A histidine on a strand of large ribosomal subunit protein bL25, from Betaproteobacteria, lay at the heart of this binding site. The starting design, an 82-residue helical minibinder, set its second helix against that histidine, while its first helix reached neighbouring strands and a loop.

Target sequence: MAIEVIATKRVLEGTGASRRLRRAGQTPAVVYGAGKEAVSITLDHNTMYYALKTEAFHNEVLELVIDGQKEQVKVAAFQNHPFKQLVLHIDFARV

Starting binder sequence: SSEEAYNIYEYLMNTLERVKDAETVYLVAKSLIENKFADDEKIIEKLKKLMKKVVKIYEAGDKEKAFKLFEKFYKAMEKASQ

This is the structural model for those sequences.
């Protein structure tokens, strides 16, 4: 069974959008590759924080579900805050 | 902090070298900038403008000019992080 990642297209723009995203417990990410347009998404922060600690999440092909539509991806890169338990950003590359 | 600014700069440098699509690199940069500086719209817009120029010049093939402008981006981000 593939690890499933639930995401939403990012719609929050403008002043205060990133603050609202953090208050909502969301992490920003970008999905790209396989000749398709890059898409900005948001994911549950705490789910991603703990998932990124596992080898399986980094080594396996994941099922990314964006607003109910499924794609196969791998984690390409990510950035954590150096001092806080905070995931700043994730890259997903389509397989 | 200066460490945070350097980590973002290094992340974007690696992305710029690895990912050929300028729009994708810009979206990654936008995400990091907006999350790092969430409460300061003026610095967010300044950094986004600089990074948009960096990726455009890099895509056009002038890597030396792009990297010089990218250093300006880094210094502006580092200053704003202090």
């Amino acid at each position: 069974m593939a690890i499933e990642v639930i995401a939403t297209k990012r719609v929050l723009e403008g002043t205060g959008a990133s603050r609202r995203l953090r208050r909502a417990g969301q992490t920003p990410a970008v999905v790209y590759g396989a000749g398709k347009e890059a898409v900005s998404i948001t994911l549950d922060h705490n789910t991603m924080y703990y998932a990124l600690k596992t080898e399986a999440f980094h080594n396996e092909v994941l099922e990314l579900v964006i607003d109910g539509q499924k794609e196969q991806v791998k984690v390409a890169a990510f950035q954590n805050h150096p001092f806080k338990q905070l995931v700043l950003h994730i890259d997903f590359a389509r397989v | 902090s200066s460490e945070e600014a350097y980590n973002i700069y290094e992340y974007l440098m690696n992305t710029l070298e690895r990912v050929k699509d300028a729009e994708t690199v810009y979206l990654v940069a936008k995400s990091l900038i907006e999350n790092k500086f969430a409460d300061d719209e003026k610095i967010i817009e300044k950094l986004k403008k600089l990074m948009k120029k960096v990726v455009k010049i890099y895509e056009a093939g002038d890597k030396e000019k792009a990297f010089k402008l990218f250093e300006k981006f880094y210094k502006a981000m580092e200053k704003a992080s202090q």

All structures and binding outcomes here were predicted by computer, and none was measured. Each variant was made from the incumbent, the best design up to that point, and compared with it.

## Variant 1: T24F and S31Q

Together, T24F and S31Q were predicted to weaken binding greatly. On binder helix 2, Thr24 had rested against target Tyr32 and Ala38, and Ser31 had hydrogen-bonded to the central histidine, target His89. The variant could not be placed reliably, so its contacts were unknown and neither replacement could be singled out. The starting design remained the incumbent.

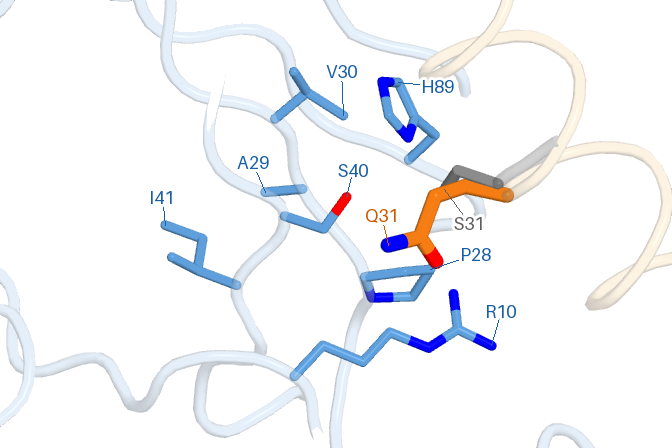
S31Q is laid onto the earlier design's pose, with the old side chain gray, the new one orange, and target residues including Arg10, Ser40 and His89 blue. Throughout, dashed lines are the polar contacts of just the one model drawn; the text counts only contacts that most of the models share.

## Variant 2: L32Y and E41H

L32Y with E41H was also predicted to weaken binding sharply. Binder Leu32 had lain against target Gln79 and His89, and binder Glu41, on helix 3, against target Thr15. Tyrosine may have been too bulky for the leucine's place, but no dependable pose emerged to check that.

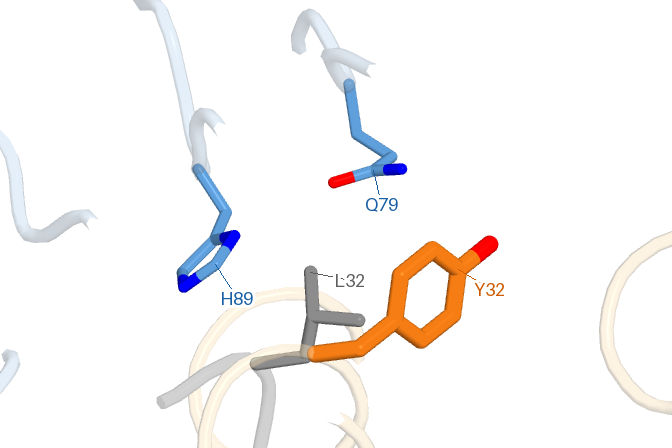
The binder's L32Y is shown with target Gln79 and His89.

## Variant 3: V28S and A38N

Predicted binding weakened markedly with V28S and A38N. Binder Val28 had packed against target Val30 and His89, whereas serine hydrogen-bonded to target Asp91. Binder loop position 38 only grazed the target before and after, and binder Glu4 lost its hydrogen bond to target His81. The new polar bond probably could not repay the lost nonpolar packing.

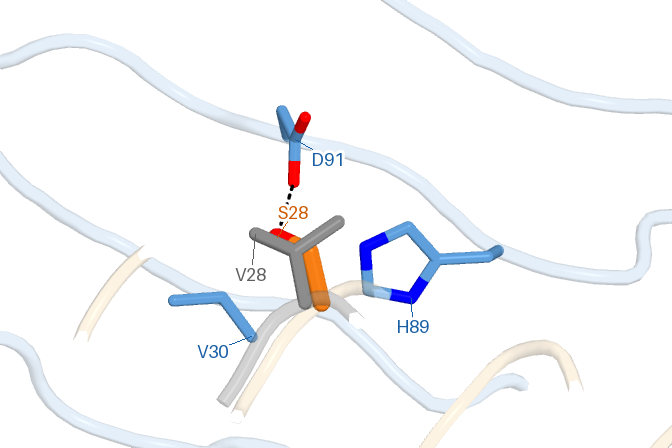
V28S is shown beside target Val30, His89 and Asp91.

## Variant 4: K30F and V55I

The pair K30F and V55I was predicted to weaken binding substantially. Binder Lys30 had formed a salt bridge with target Glu13, and phenylalanine found no lasting contact in its place. Binder position 55, on helix 3, had no stable target contact either way. The lost charge pair was the likelier cause, though an effect on the binder's fold remained possible.

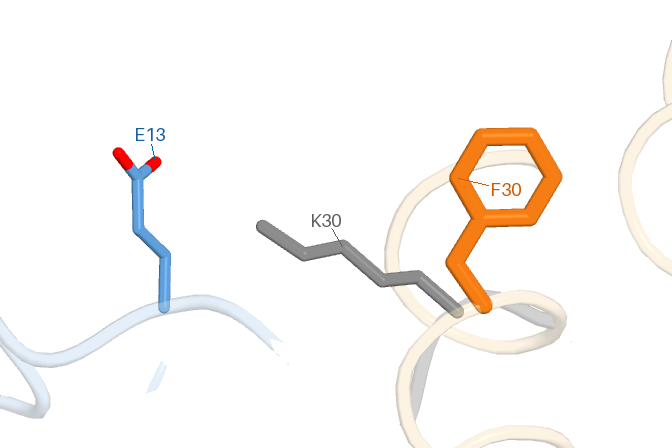
K30F is shown with target Glu13.

## Variant 5: T15Y and T24W

Introducing T15Y and T24W was predicted to weaken binding severely. Binder Thr15, on helix 1, had only brushed target Asp91, while binder Thr24 had met target Tyr32 and Ala38. Both small side chains became large aromatics, but without a trustworthy pose the contacts could not explain the result.

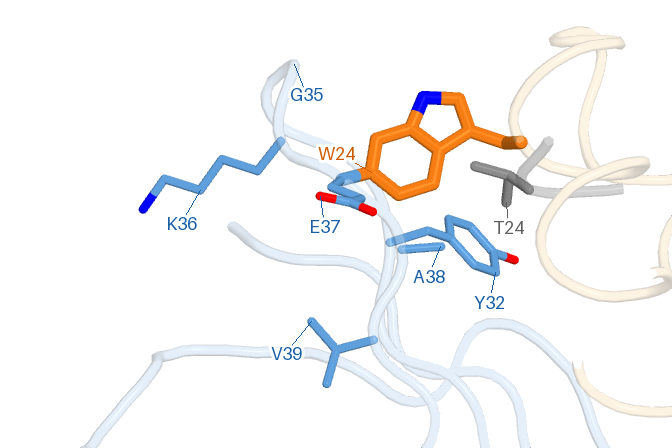
T24W is shown near target Tyr32, Glu37 and Ala38.

## Variant 6: E3L and E4D

E3L and E4D, early in helix 1, were predicted to weaken binding. Binder Glu4 had hydrogen-bonded to target His81 and packed against it and Pro82. Aspartate, one methylene shorter, hardly reached that proline. Binder Leu3 did gain packing on target Pro82, but apparently too little to compensate, and helix 2 lost packing on target His89 and Gln79.

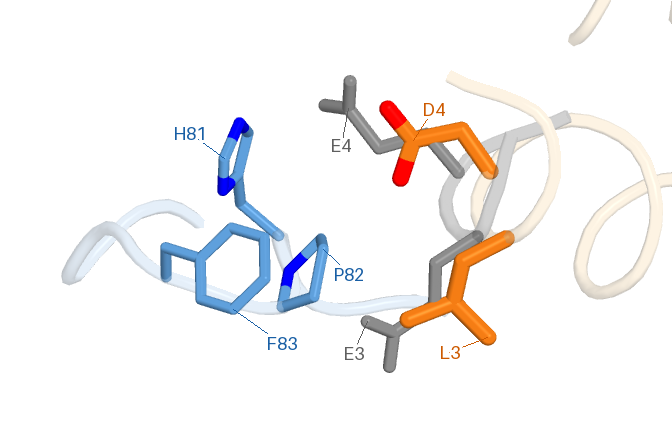
E4D and E3L are shown with target His81, Pro82 and Phe83.

## Variant 7: L27S and S31R

With L27S and S31R, modelled binding became much weaker. Binder Leu27 had covered target Val30 and Ala38, a helical turn from the bond between binder Ser31 and target His89. Removing nonpolar surface while adding a long positive side chain may have unseated helix 2, although no reliable placement was found to show it.

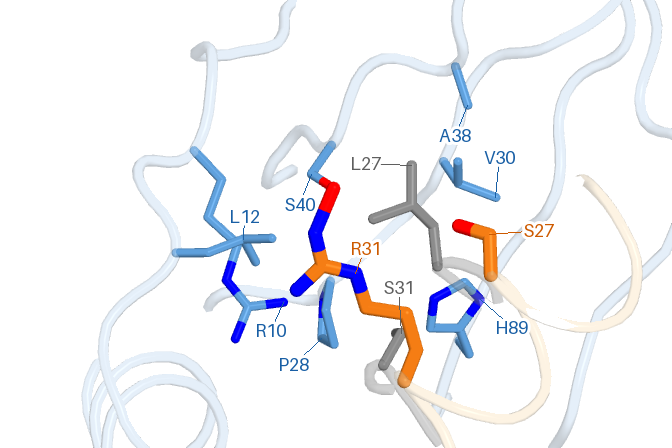
S31R and L27S are shown among target Arg10, Val30, Ala38 and His89.

## Variant 8: L32Q and D39K

The replacements L32Q and D39K were predicted to weaken binding. Binder Gln32 kept the leucine's contact with target His89 and hydrogen-bonded to target Gln79. In the binder's loop, Asp39 had formed a salt bridge with target Arg19, whereas lysine merely skimmed target Arg20. A positive charge probably suited this arginine-rich helix poorly. Binder Glu34 also lost its salt bridge to target Arg10.

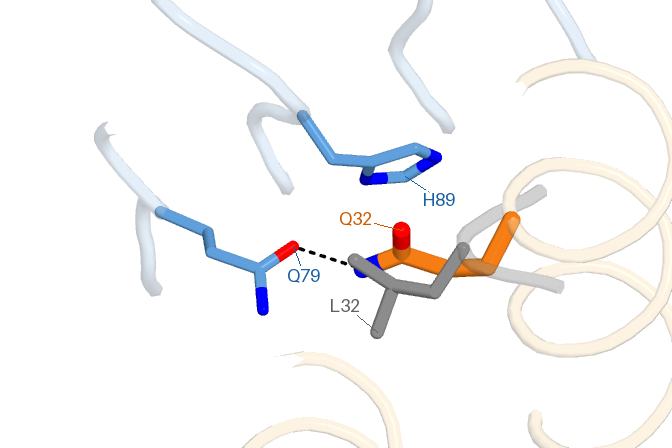
L32Q is shown beside target Gln79 and His89.

## Variant 9: Y11M and V28L

Y11M plus V28L was predicted to weaken binding greatly. Binder Tyr11 had spread across target Ala77, Phe78, Gln79, His89 and Asp91, hydrogen-bonding to the last, and binder Val28 had touched target Val30 and His89. Methionine has neither a flat ring nor a hydroxyl, making it a natural suspect, but the variant gave no credible pose and the leucine may have contributed.

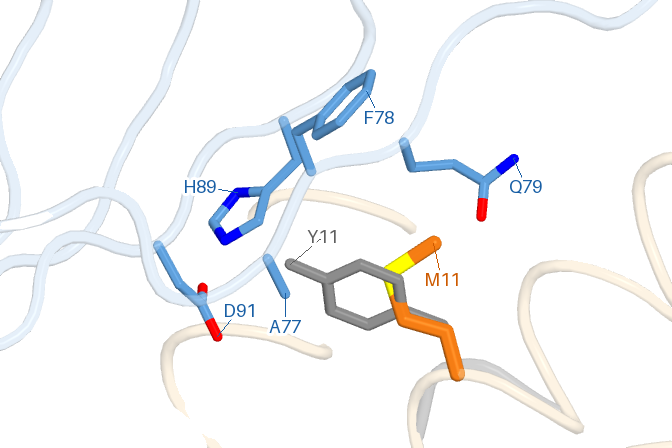
Y11M is laid onto the earlier design's pose, with target Ala77, Phe78, Gln79, His89 and Asp91.

## Variant 10: L27K and K30I

Computed binding weakened with L27K and K30I. Binder Lys27 gave up the leucine's packing on target Val30, but formed a salt bridge with target Glu37 and a hydrogen bond to the backbone of target Ala38. Binder Ile30 offered nothing in place of the salt bridge to target Glu13. Packing on target His89 and Gln79 thinned too, so the polar gains seemed insufficient.

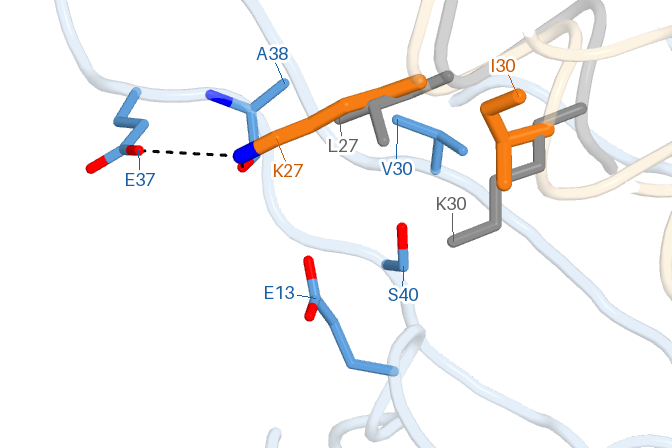
L27K and K30I are shown with target Glu13, Val30, Glu37 and Ala38.

## Variant 11: L27K and D39N

Pairing L27K with D39N was predicted to weaken binding sharply. Binder Lys27 again left target Val30 and bonded to the backbone of target Ala38, this time without a salt bridge. Neutral Asn39 on the binder lost the pairing with target Arg19. Both lysine variants shed the same packing on target His89 and Gln79, hinting that leucine helped seat the helix.

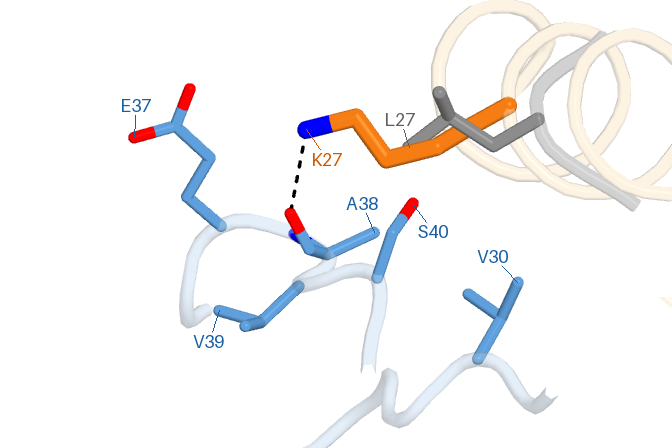
L27K is shown near target Val30, Glu37 and Ala38.

## Variant 12: R18E and V19L

R18E and V19L were predicted to weaken binding. Binder Arg18, at the end of helix 1, had hydrogen-bonded to target Tyr32 and formed a salt bridge with target Asp91, and glutamate did neither. Binder Leu19 leaned on target Tyr32 as valine had, which pointed to the charge reversal as the likelier cost. The starting design was still the incumbent.

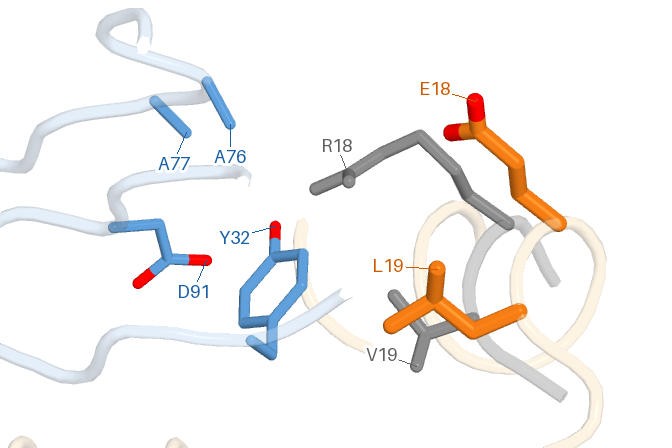
R18E and V19L are shown with target Tyr32, Ala76, Ala77 and Asp91.

## Variant 13: N35F and K36V

N35F and K36V were predicted to strengthen binding greatly. Near the end of helix 2, binder Asn35 had touched target Pro28 and Leu88, hydrogen-bonding to target Arg22 and the Leu88 backbone. Phenylalanine gave up those side-chain bonds, kept the backbone bond to Arg22, and nestled among target Leu21, Arg22, Pro28, Leu86 and Leu88.

Binder Lys36 had made no lasting contact, whereas valine met target Leu88 and made a backbone hydrogen bond to target Arg22. Burying this leucine-rich patch probably drove the gain, although the replacements were not tested separately. Both were carried forward in the new incumbent.

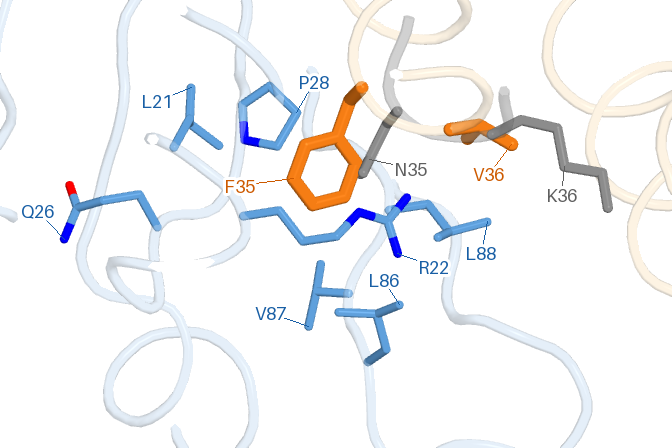
N35F and K36V are shown among target Leu21, Arg22, Pro28, Leu86 and Leu88.

## Variant 14: S31E and I44V

Adding S31E and I44V was predicted to strengthen binding. In the incumbent, binder Ser31 had hydrogen-bonded to target Arg10 and His89. Glutamate kept a bond to His89 and reached target Ser40 instead of Arg10. On helix 3, binder Val44 settled against target Thr15, which isoleucine had only grazed, and binder Val28 regained contact with target His89.

A carboxylate can accept hydrogen bonds from both serine and histidine, which may have suited this polar spot, but the credit could not be divided. Both replacements joined the incumbent.

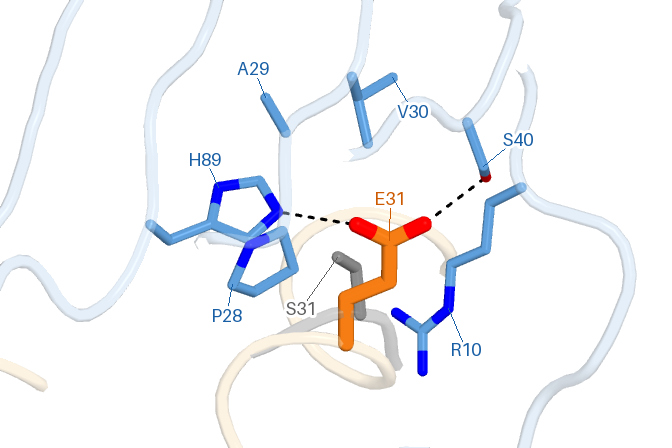
S31E is shown with target Arg10, Ser40 and His89.

## Variant 15: E3L and T24F

E3L with T24F left predicted binding about the same. Binder Leu3 added target Phe83 to the glutamate's contact with Pro82. Binder Phe24 kept target Tyr32 and Ala38 and reached target Val30, but binder Val28 lost that same valine, so packing may simply have been redistributed. Phenylalanine was evidently tolerated at position 24 in this background, though neither replacement was kept.

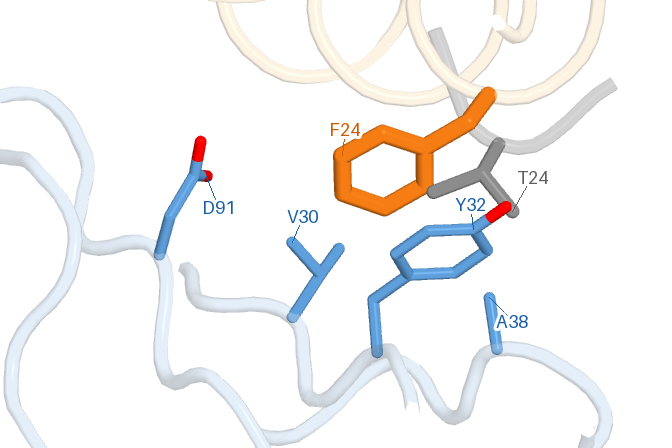
T24F is shown beside target Val30, Tyr32 and Ala38.

## Variant 16: L32Y and E34D

The combination of L32Y and E34D was predicted to weaken binding markedly. Binder Leu32 had by now rested on target Leu88, and tyrosine added target Gln79 and His89, while binder Val28 lost its hold on that histidine. Binder Asp34 still touched target Gly14 but lacked the glutamate's hydrogen bond to its backbone. Crowding by tyrosine would also fit variant 2, though the shorter acid could have shared the blame.

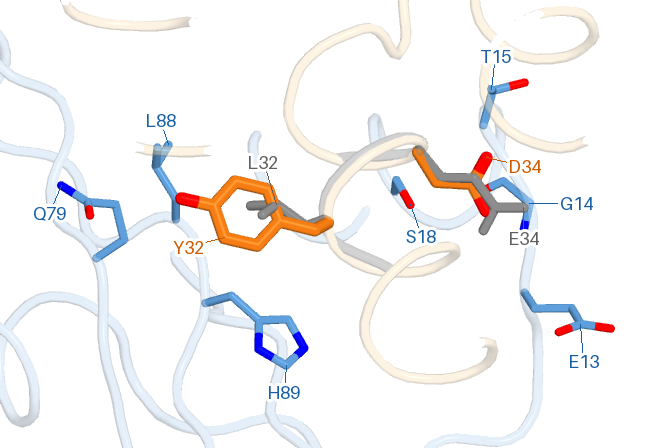
E34D and L32Y are shown with target Gly14, Gln79, Leu88 and His89.

## Variant 17: E34F and F35V

Modelled binding weakened steeply with E34F and F35V. Binder Phe34 lay against target Leu12 and Gly14 but could not supply the glutamate's hydrogen bond. Binder Val35 kept the backbone bond to target Arg22 and contact with Leu88, yet lost the ring's packing on target Arg22, Pro28 and Leu86. Valine was probably too small to cover the patch.

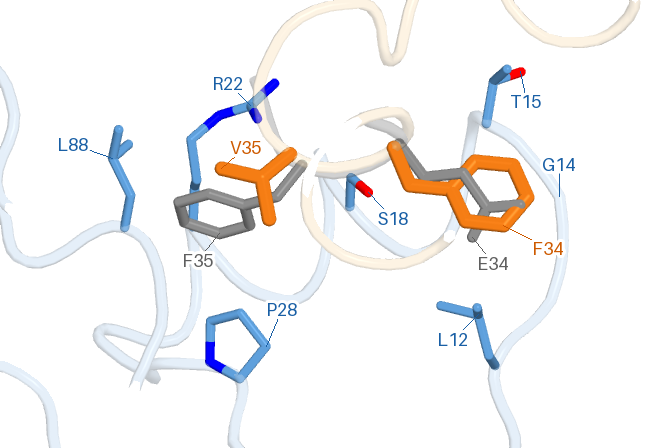
F35V and E34F are shown near target Leu12, Gly14, Arg22, Pro28 and Leu88.

## Variant 18: V28M and D39E

V28M and D39E made no appreciable difference to predicted binding. Binder Met28 met target Val30, His89 and Asp91 just as valine had. Binder Glu39 rested on target Arg19, which aspartate had scarcely reached in the incumbent. Preserving nonpolar character at one position and negative charge at the other plausibly explained the tie, and the incumbent stayed.

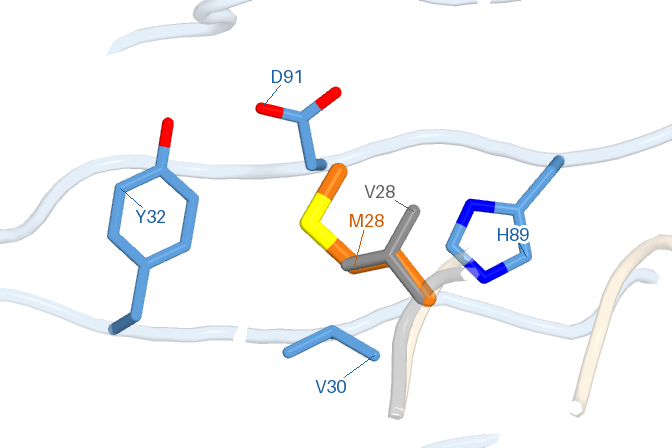
V28M is shown with target Val30, Tyr32, His89 and Asp91.

## Variant 19: F35L and A38T

F35L together with A38T was predicted to weaken binding greatly. Binder Leu35 kept target Pro28 and Leu88 and added Ser18, but no longer packed against target Arg22 or Leu86. Binder Thr38 retained the alanine's backbone bond to target Arg19 and added packing there. Binder Leu32 and Val36 both slipped off target Leu88. Hydrophobicity alone seemed unable to replace the ring, although threonine may also have cost something.

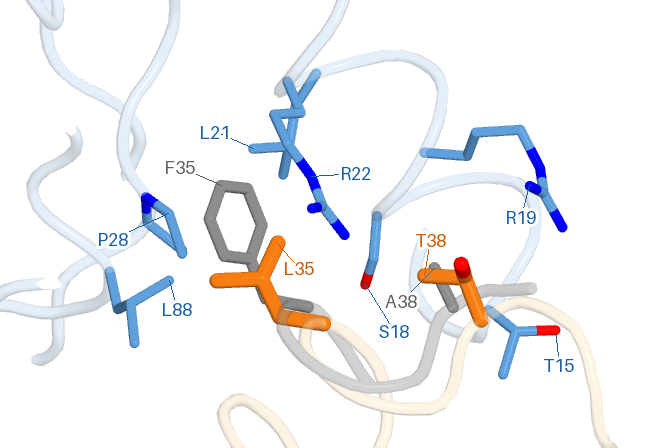
F35L and A38T are shown among target Ser18, Arg19, Arg22, Pro28 and Leu88.

## The final design

The best design overall was variant 14, carrying S31E, N35F, K36V and I44V. It was predicted to bind far more strongly than the start, and its interface was modelled with confidence.

Final binder sequence: SSEEAYNIYEYLMNTLERVKDAETVYLVAKELIEFVFADDEKIVEKLKKLMKKVVKIYEAGDKEKAFKLFEKFYKAMEKASQ

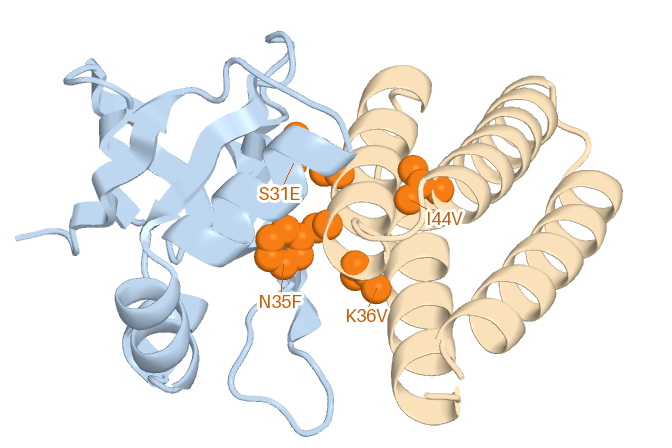
The whole final complex is shown with the target pale blue, the binder pale orange, and side chains that differ from the start as orange spheres.

## What this target wanted

Because replacements always came in pairs, preferences at single positions remained inferences. The predictions most clearly favored phenylalanine at binder position 35, against target Arg22, Pro28, Leu86 and Leu88, supported by binder Val36 and Leu32. Along the same helix they favored glutamate at 31 for target Ser40 and His89, leucine at 27 and valine or methionine at 28 over target Val30, lysine at 30 for target Glu13, and glutamate at 34 for the backbone of target Gly14.

Elsewhere, they favored keeping binder Tyr11 and Arg18 beside target Asp91, glutamate at binder position 4 near target Pro82, and an acid at binder position 39 near target Arg19. Binder positions 3 and 24 tolerated leucine and phenylalanine without gain. The predictions argued against smaller aliphatic side chains at binder position 35, tyrosine at 32, polar residues at 27 or 28, and removing or reversing the charges at 18, 30 and 39.